Nanobody design against a DUF695 domain-containing protein

The target is a DUF695 domain-containing protein from Gammaproteobacteria. The site consists of one face of a helix, the loop leading into it, a strand near the end of the chain and a glutamine from another strand. The binder is a nanobody (VHH) of 119 residues. Every structure and outcome here is a computed prediction, and none is a measurement.

Target sequence: MLRVILFTGILLITASTHAEKRMEVLRDIINSDQWAVAEGTHNDLPLMIRFRNKLSKDSSISNHPQLIRIYWDYSPHESGMPSTDDSQSMEVFENRLVDALETDLSGVLAAAITTNGYREWVWYCVSTEVFAESLHNMPQETEPYPIEIEAESDPEWDYFFSQVRPE

Starting binder: QVQLVESGGGLVQAGGSLRLSCAASGSNSRVLDQGWYRQAPGKQRELVATITAGGIINYADSVKGRFTISRDNAKNTVYLQMNSLKPEDTAVYYCRHEIILRGVRYYYWGQGTQVTVSS

Backbone model:
């Protein structure tokens, strides 16, 4: 009787406490605004990865199972990098999304990858529908943003930790 | 929340058959183009078969004549009938749906289903 209630209550409290603790850690990481830059090459052209260096599987994974990858094609310089104008346009887009998604932890920007005529933003969101609502409601330009969006379930953030983040 | 649910994978001997299914659930969204892709260990994900909103079908050369893509629009489900399976068909198979949300196109991926073809 009392032991059954305690086990059930302990399990629910423990699970809730872990989720709340991870959300608090994630909120602190986002608020710290700490980024690292890794540089490399892809097909002999420069590749740059800007990523949140404080994210870890133990402290960061929370209720954000939806991987959203956003691709923006730009006209590259000979180096494969964007012009100043394209960089500024992409920065405006990124900042609008950050304001729309990170303020209430609807989404987390984990990385931005720039190479060979495109930039990819790596987002983890509570759902694709919430992401789509936020994108729709944020400030727009006269022309649609030149983006292509892929979505998939990645509750362990395997793409970020295994493919994007440098070891 | 849109979820793609793949099923029908498994272990089969060479020459056998499997039928994969991929259903979109929890969506009020219009599903357009649909497709199957696969990824073998150490290889890039490759196209297997696609079907457009208008019903145009495309196959990779390696599966033509053996695989058939079809769909049931009422169920938002796409199928892949795989016949005459070969060990080279061993891979994780992913479905992809093109879905419109709030007027924006999303390429939505399933989590994948393993297909293993033993010799």
């Amino acid at each position: 009787m009392l032991r059954v209630i305690l086990f059930t209550g302990i399990l629910l409290i423990t699970a809730s406490t872990h989720a709340e603790k991870r959300m608090e850690v994630l909120r602190d990481i986002i608020n710290s605004d700490q980024w690292a830059v890794a540089e490399g090459t892809h097909n002999d052209l420069p590749l740059m990865i800007r990523f949140r260096n404080k994210l870890s599987k133990d402290s960061s994974i929370s209720n954000h199972p939806q991987l959203i990858r956003i691709y923006w094609d730009y006209s590259p310089h000979e180096s494969g990098m964007p012009s100043t104008d394209d960089s500024q346009s992409m920065e405006v887009f990124e900042n609008r999304l950050v304001d729309a998604l990170e303020t209430d932890l609807s989404g987390v920007l984990a990385a931005a990858i720039t190479t060979n005529g495109y930039r990819e933003w790596v987002w983890y969101c509570v759902s694709t529908e919430v992401f789509a609502e936020s994108l729709h409601n944020m400030p727009q330009e006269t022309e649609p943003y030149p983006i292509e969006i892929e979505a998939e379930s990645d509750p362990e953030w395997d793409y970020f930790f295994s493919q994007v983040r440098p070891e | 929340q849109v979820q793609l649910v793949e099923s029908g994978g498994g272990l089969v001997q060479a020459g056998g058959s499997l039928r994969l299914s991929c259903a979109a659930s929890g969506s009020n969204s219009r599903v357009l183009d649909q497709g199957w892709y696969r990824q073998a260990p150490g290889k890039q994900r490759e196209l297997v078969a696609t079907i457009t909103a208008g019903g145009i079908i495309n196959y990779a050369d390696s599966v033509k004549g053996r695989f058939t893509i079809s769909r049931d629009n009422a169920k938002n489900t796409v199928y892949l009938q795989m016949n005459s399976l070969k060990p080279e068909d061993t891979a994780v198979y992913y479905c992809r749906h093109e879905i419109i949300l709030r007027g924006v196109r999303y390429y939505y991926w399933g989590q994948g289903t393993q297909v293993t073809v033993s010799s």

Numbering is sequential along each chain and follows no antibody scheme. In the starting model, the binder's CDR3 residues L101, R102, V104 and Y106 lie against the target helix, T128 to H136. Binder Y107 and W109 form backbone hydrogen bonds with the target strand at I149 and A151, and Y108 hydrogen-bonds to target Q66 and T128. The binder's N-terminal Q1 and V2 sit by target S127 and E129. Each round modifies the incumbent, the best design so far.

Round 1. With V31→I and V104→F, the binder is expected to bind more tightly. Position 31, in CDR1, makes no lasting target contact with either residue. In CDR3, V104 touches only target L135, whereas the larger phenylalanine also reaches I147 and I149. Binder R102 gains a backbone hydrogen bond to target H136. Wider cover of a hydrophobic patch is a plausible cause, though neither substitution is tested alone. Both are carried forward.

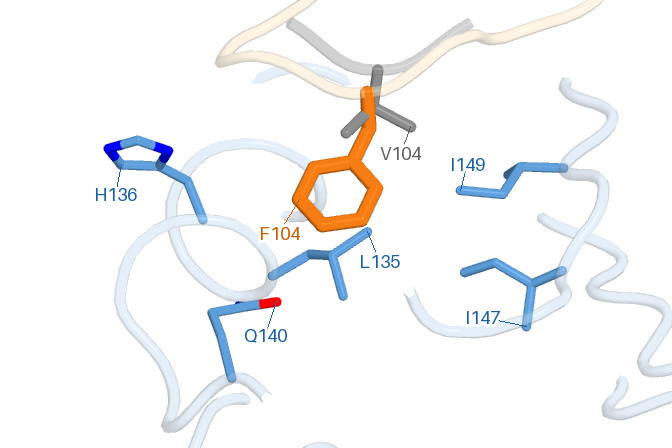
V104→F near target L135, I147 and I149, with the old side chain in gray, the new one in orange and target residues in blue. Each close-up shows one of several predicted models, with close polar atoms joined by dashes; the text follows the consensus of the predictions, so the two can differ.

Round 2. If you make L101→V and R102→N, predicted binding drops sharply. In the incumbent, L101 rests on target A132, while R102 lies along A132 and H136 and forms a salt bridge with E133. The variant has no reliable modelled pose. Both side chains get shorter and the positive charge goes, which may loosen the hold on the helix, but their effects cannot be separated. The incumbent stays.

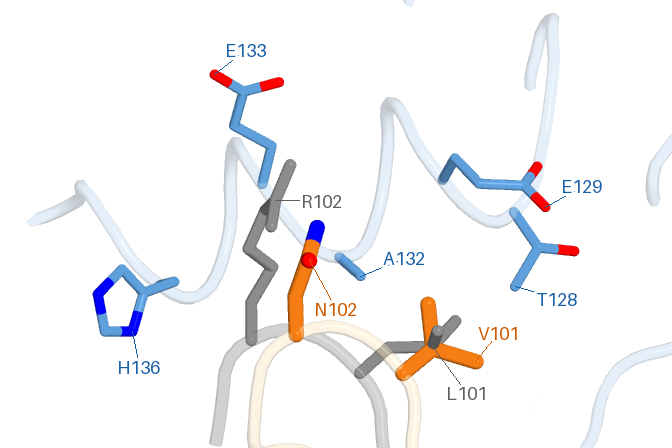
L101→V and R102→N beside target A132, E133 and H136.

Round 3. In the variant with R105→W and Y107→W, the modelled interaction is far weaker than in the incumbent. Binder R105 only grazes target I149, and Y107 pairs its backbone with I149 and A151. With the tryptophans, the model cannot place the binder with confidence. Two bulky rings may be hard to accommodate beside the paired strands. Neither is kept.

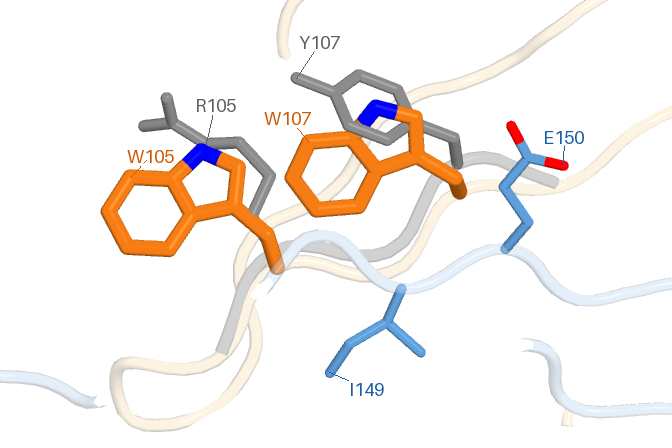
R105→W and Y107→W near target I149 and E150, with the variant laid onto the earlier pose.

Round 4. S27→N with Y107→M is predicted to leave the binder about as potent as the incumbent. CDR1 position 27 loses its faint contact with target E129. M107 preserves the backbone bonds to I149 and A151 and lies against E150. An aromatic ring therefore seems dispensable here if a long, flexible side chain replaces it. With no clear gain, the incumbent stays.

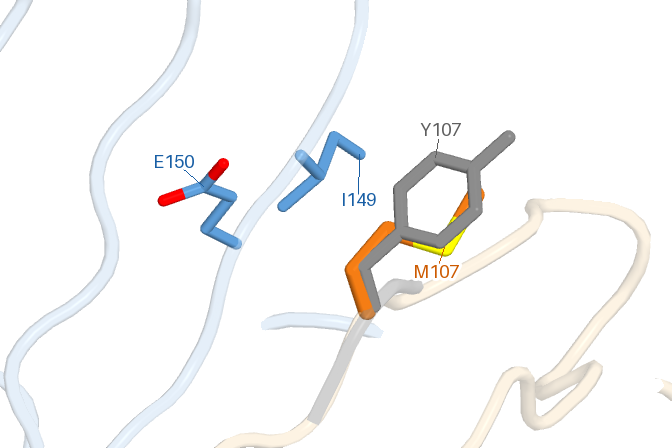
Y107→M beside target I149 and E150.

Round 5. With L101→Y and F104→K, the binder is expected to bind much less tightly. The incumbent's L101 touches target A132, and its F104 covers L135, I147 and I149. No dependable pose emerges for the variant. Lysine would bring a charge to a hydrophobic patch and tyrosine might crowd the helix, so either could be responsible. Both are dropped.

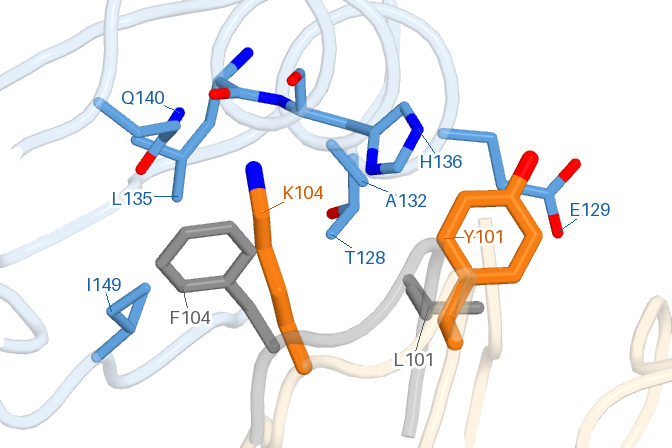
L101→Y and F104→K near target A132, L135 and I149, with the variant laid onto the earlier pose.

Round 6. If you make Y106→L, predicted binding goes up. The tyrosine touches target T128, F131, A132 and I149, and leucine retains just T128 and I149. Elsewhere, binder Q1 gains contact with Q66 and a hydrogen bond to T128, and L101 reaches T128, while F104 leaves I147 and I149. The smaller hydrophobic residue may let its neighbours settle more closely around the start of the helix, so a side chain can touch less and still serve better. L106 joins the incumbent.

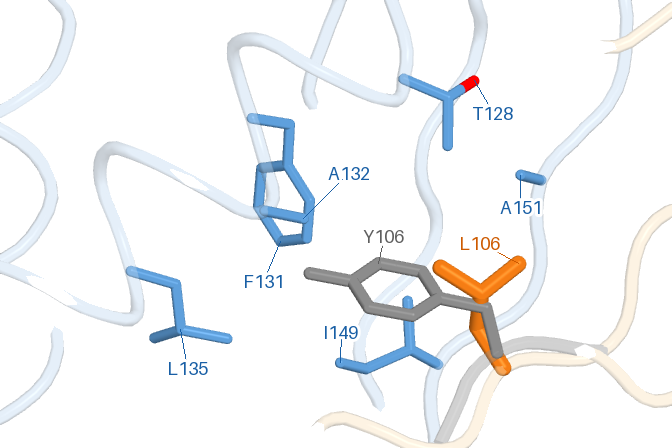
Y106→L among target T128, F131, A132 and I149.

Round 7. In the variant with S27→L and Y107→I, the computed interaction is weaker than in the incumbent. Position 27 stays clear of the target. I107 keeps the backbone pairing, but its side chain touches target E150 where the tyrosine touches E148. Binder R102 also loses a hydrogen bond to H136. The shorter side chain may cover the strand less well, although L27 could contribute too. Neither is kept.

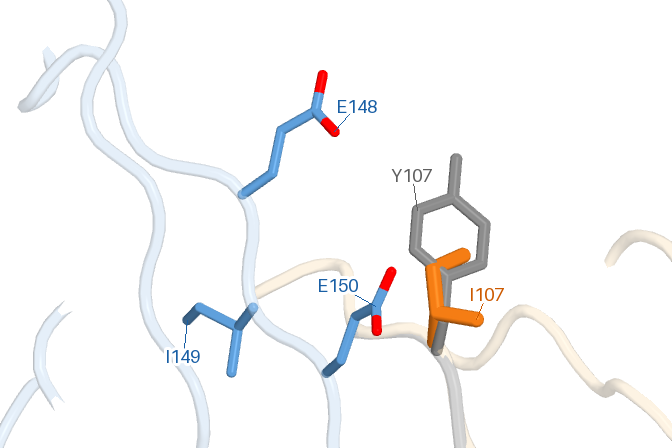
Y107→I beside target E148, I149 and E150.

Round 8. S27→L with Y107→T is predicted to make the binder far less potent than the incumbent. L27 again makes no steady contact. T107 keeps the backbone bonds and trades target E148 for E150, and binder Q1 loses a hydrogen bond to T128. Only position 107 differs from round 7, which suggests that small, polar threonine suits it even less than isoleucine. The incumbent stays.

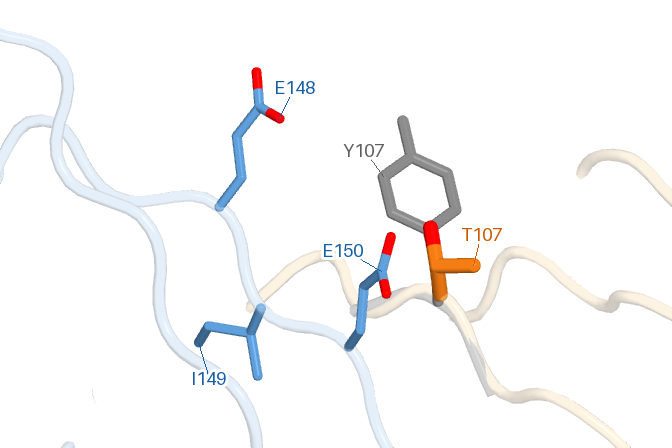
Y107→T beside target E148, I149 and E150.

Round 9. With L101→F and F104→W, the binder is expected to bind much more weakly. In the incumbent, L101 now sits against target T128, E129 and A132, and F104 against L135 and H136. The variant's placement is too uncertain to assign contacts. Both substitutions preserve hydrophobic character but add bulk, perhaps more than the helix face can accept. Both are discarded.

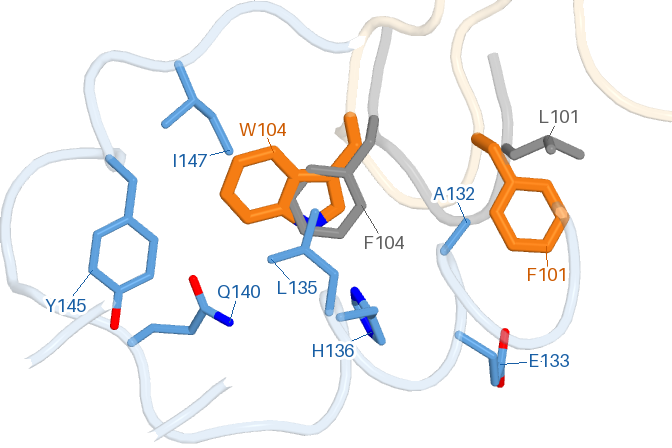
L101→F and F104→W near target A132, L135 and H136.

Round 10. If you make R105→K and Y107→T, predicted binding falls steeply. K105 keeps the positive charge and, like arginine, just brushes target I149. T107 holds the backbone pairing but loses E148, and binder Q1 loses its hydrogen bonds to Q66 and T128. Threonine is the likelier cause, given round 8, but this pair does not isolate it. The incumbent stays.

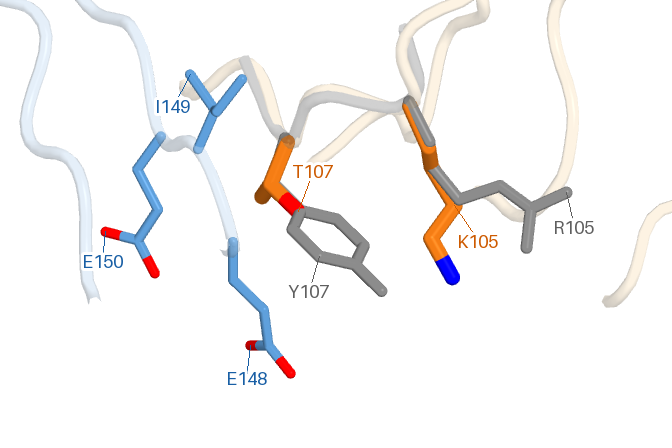
R105→K and Y107→T near target E148, I149 and E150.

Round 11. In the R102→L variant, the modelled interaction is weaker than in the incumbent. Leucine still touches target A132 and E133, but it gives up the salt bridge to E133 and all contact with H136. Binder Q1 also loses contact with Q66 and S127. A sizeable nonpolar side chain probably suits this polar part of the helix poorly, occupying space without offering a bonding partner. R102 stays in the incumbent.

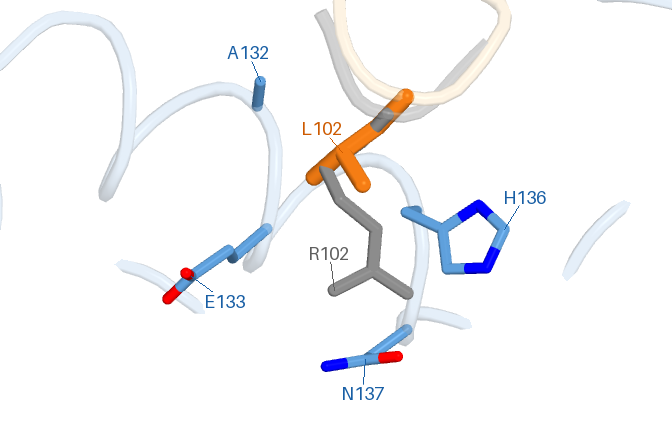
R102→L beside target A132, E133 and H136.

Round 12. S27→R with F104→A is predicted to render the binder far less potent than the incumbent. R27 comes only into marginal contact with target E129, despite their opposite charges. Where F104 lies against L135 and H136, alanine hardly reaches L135, and the binder shifts on the target. Lost hydrophobic contact is a reasonable explanation, though the arginine may play a part. Neither is kept.

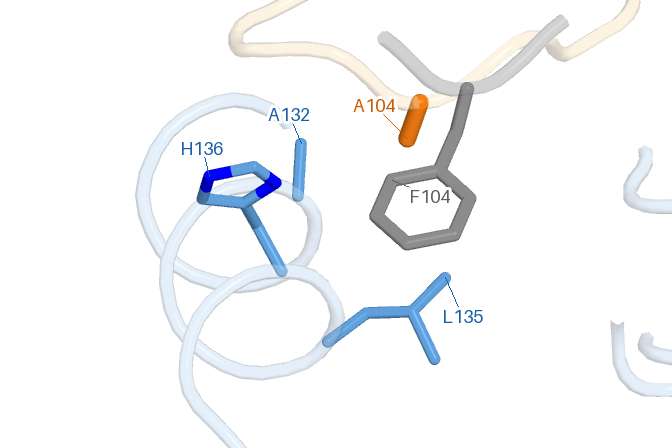
F104→A near target A132, L135 and H136.

Round 13. With L106→G and Y108→L, the binder is expected to bind far less tightly. L106 bridges target T128 and I149, while Y108 hydrogen-bonds to Q66 and lies over A151 and E152. The model finds no convincing pose for the variant. Glycine removes the bridging side chain and leucine cannot supply tyrosine's hydrogen bond, so both losses may matter. The incumbent stays.

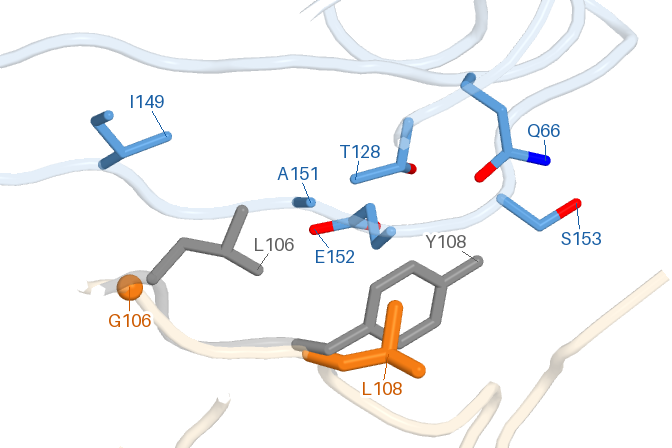
L106→G and Y108→L near target Q66, T128, I149 and A151, with the variant laid onto the earlier pose.

Round 14. If you make Y107→T alone, predicted binding drops sharply. The backbone bonds to target I149 and A151 survive, and the side chain contacts E150 in place of E148. This substitution is thus enough to produce a loss like those of rounds 8 and 10. Methionine also touches E150 without such a penalty, so the contacts do not fully explain the result, and side-chain length or polarity may matter. Y107 stays.

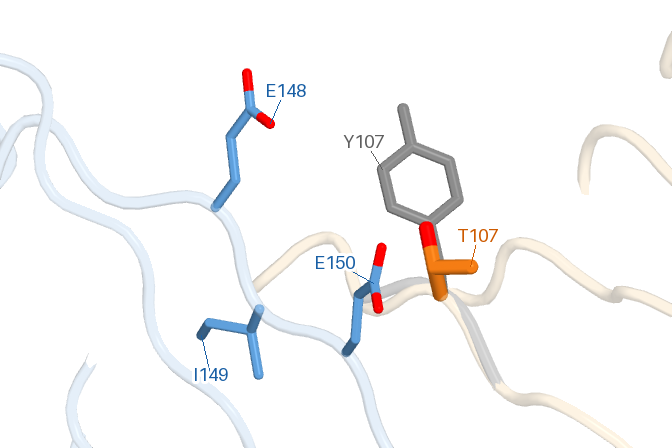
The single substitution Y107→T beside target E148, I149 and E150.

Round 15. In the L101→I variant, the computed interaction is about as strong as in the incumbent. Isoleucine keeps target T128 and A132 and loses E129. Matching leucine's size and hydrophobic character appears sufficient, even with different branching. The incumbent keeps L101.

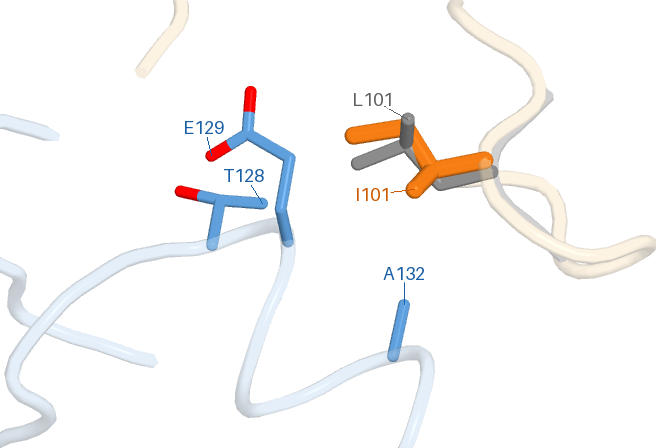
L101→I beside target T128, E129 and A132.

Round 16. L101→R with Y108→I is predicted to leave the binder much less potent than the incumbent. The substitutions replace the leucine against target T128, E129 and A132 and the tyrosine that bonds to Q66 and covers A151 and E152. No trustworthy pose results, so nothing shows arginine pairing with E129. A poor fit against the helix and the missing hydroxyl are both possible causes. Neither is kept.

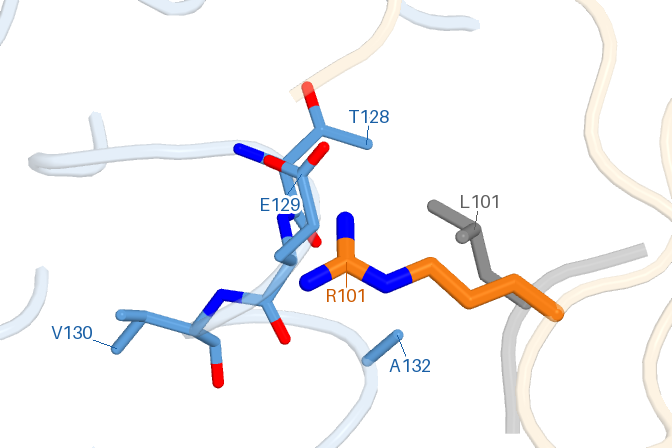
L101→R near target T128, E129 and A132, with the variant laid onto the earlier pose.

Round 17. With R102→G and F104→V, the binder is expected to bind more tightly. G102 gives up the salt bridge to target E133 and the hydrogen bond to H136, and only skims A132 and H136. V104, the starting residue restored, keeps L135 and H136 and adds A132. The contacts alone do not account for the gain. Glycine may let the loop turn in a way that leucine and asparagine do not, seating the compact valine against the helix, but neither substitution is isolated. Both are carried forward.

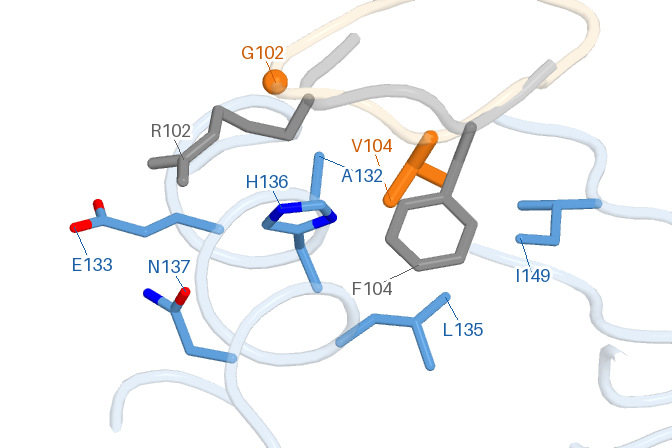
R102→G and F104→V beside target A132, E133, L135 and H136.

The round 17 design is the best overall. It differs from the start by V31→I, R102→G and Y106→L, has a confidently modelled interface and is predicted to bind far better.

Final binder: QVQLVESGGGLVQAGGSLRLSCAASGSNSRILDQGWYRQAPGKQRELVATITAGGIINYADSVKGRFTISRDNAKNTVYLQMNSLKPEDTAVYYCRHEIILGGVRLYYWGQGTQVTVSS

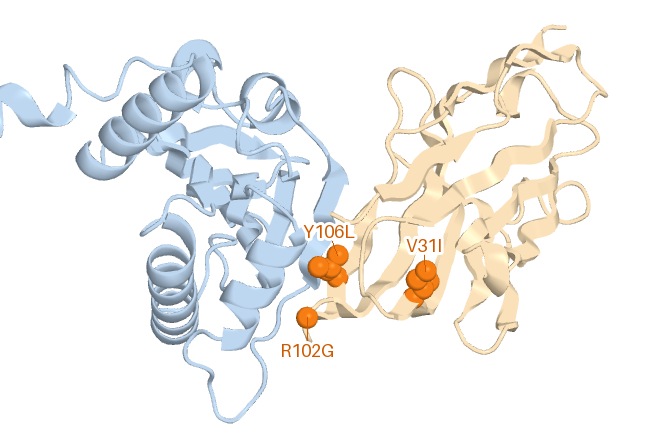
The final complex, with the target in pale blue, the binder in pale orange and side chains that differ from the start as orange spheres.

Against this target, the predictions favor a CDR3 that lays compact hydrophobic side chains on the helix and pairs its backbone with the strand. On the helix side, binder position 101 suits leucine or isoleucine, and position 106 suits leucine over tyrosine. Position 104 takes valine or phenylalanine against target L135, apparently depending on its neighbours. At 102, arginine does better than leucine, yet its salt bridge is dispensable when glycine is combined with V104.

On the strand side, the predictions favor keeping the backbone bonds from binder 107 and W109 to target I149 and A151. Position 107 suits tyrosine and appears to tolerate methionine. Y108, which bonds to target Q66, is worth retaining, though it is only ever replaced alongside another residue. The framework also takes part, with Q1 and V2 at the start of the helix and Q111 at target S153, whereas CDR1 offers little direct contact.

The clearest substitutions to avoid are threonine at 107 and, less severely, leucine at 102. Aromatic or charged residues at 101, lysine, alanine or tryptophan at 104, glycine at 106, isoleucine or tryptophan at 107 and aliphatic residues at 108 all appear in designs predicted to bind less well, but only as members of pairs, so the evidence against each is weaker.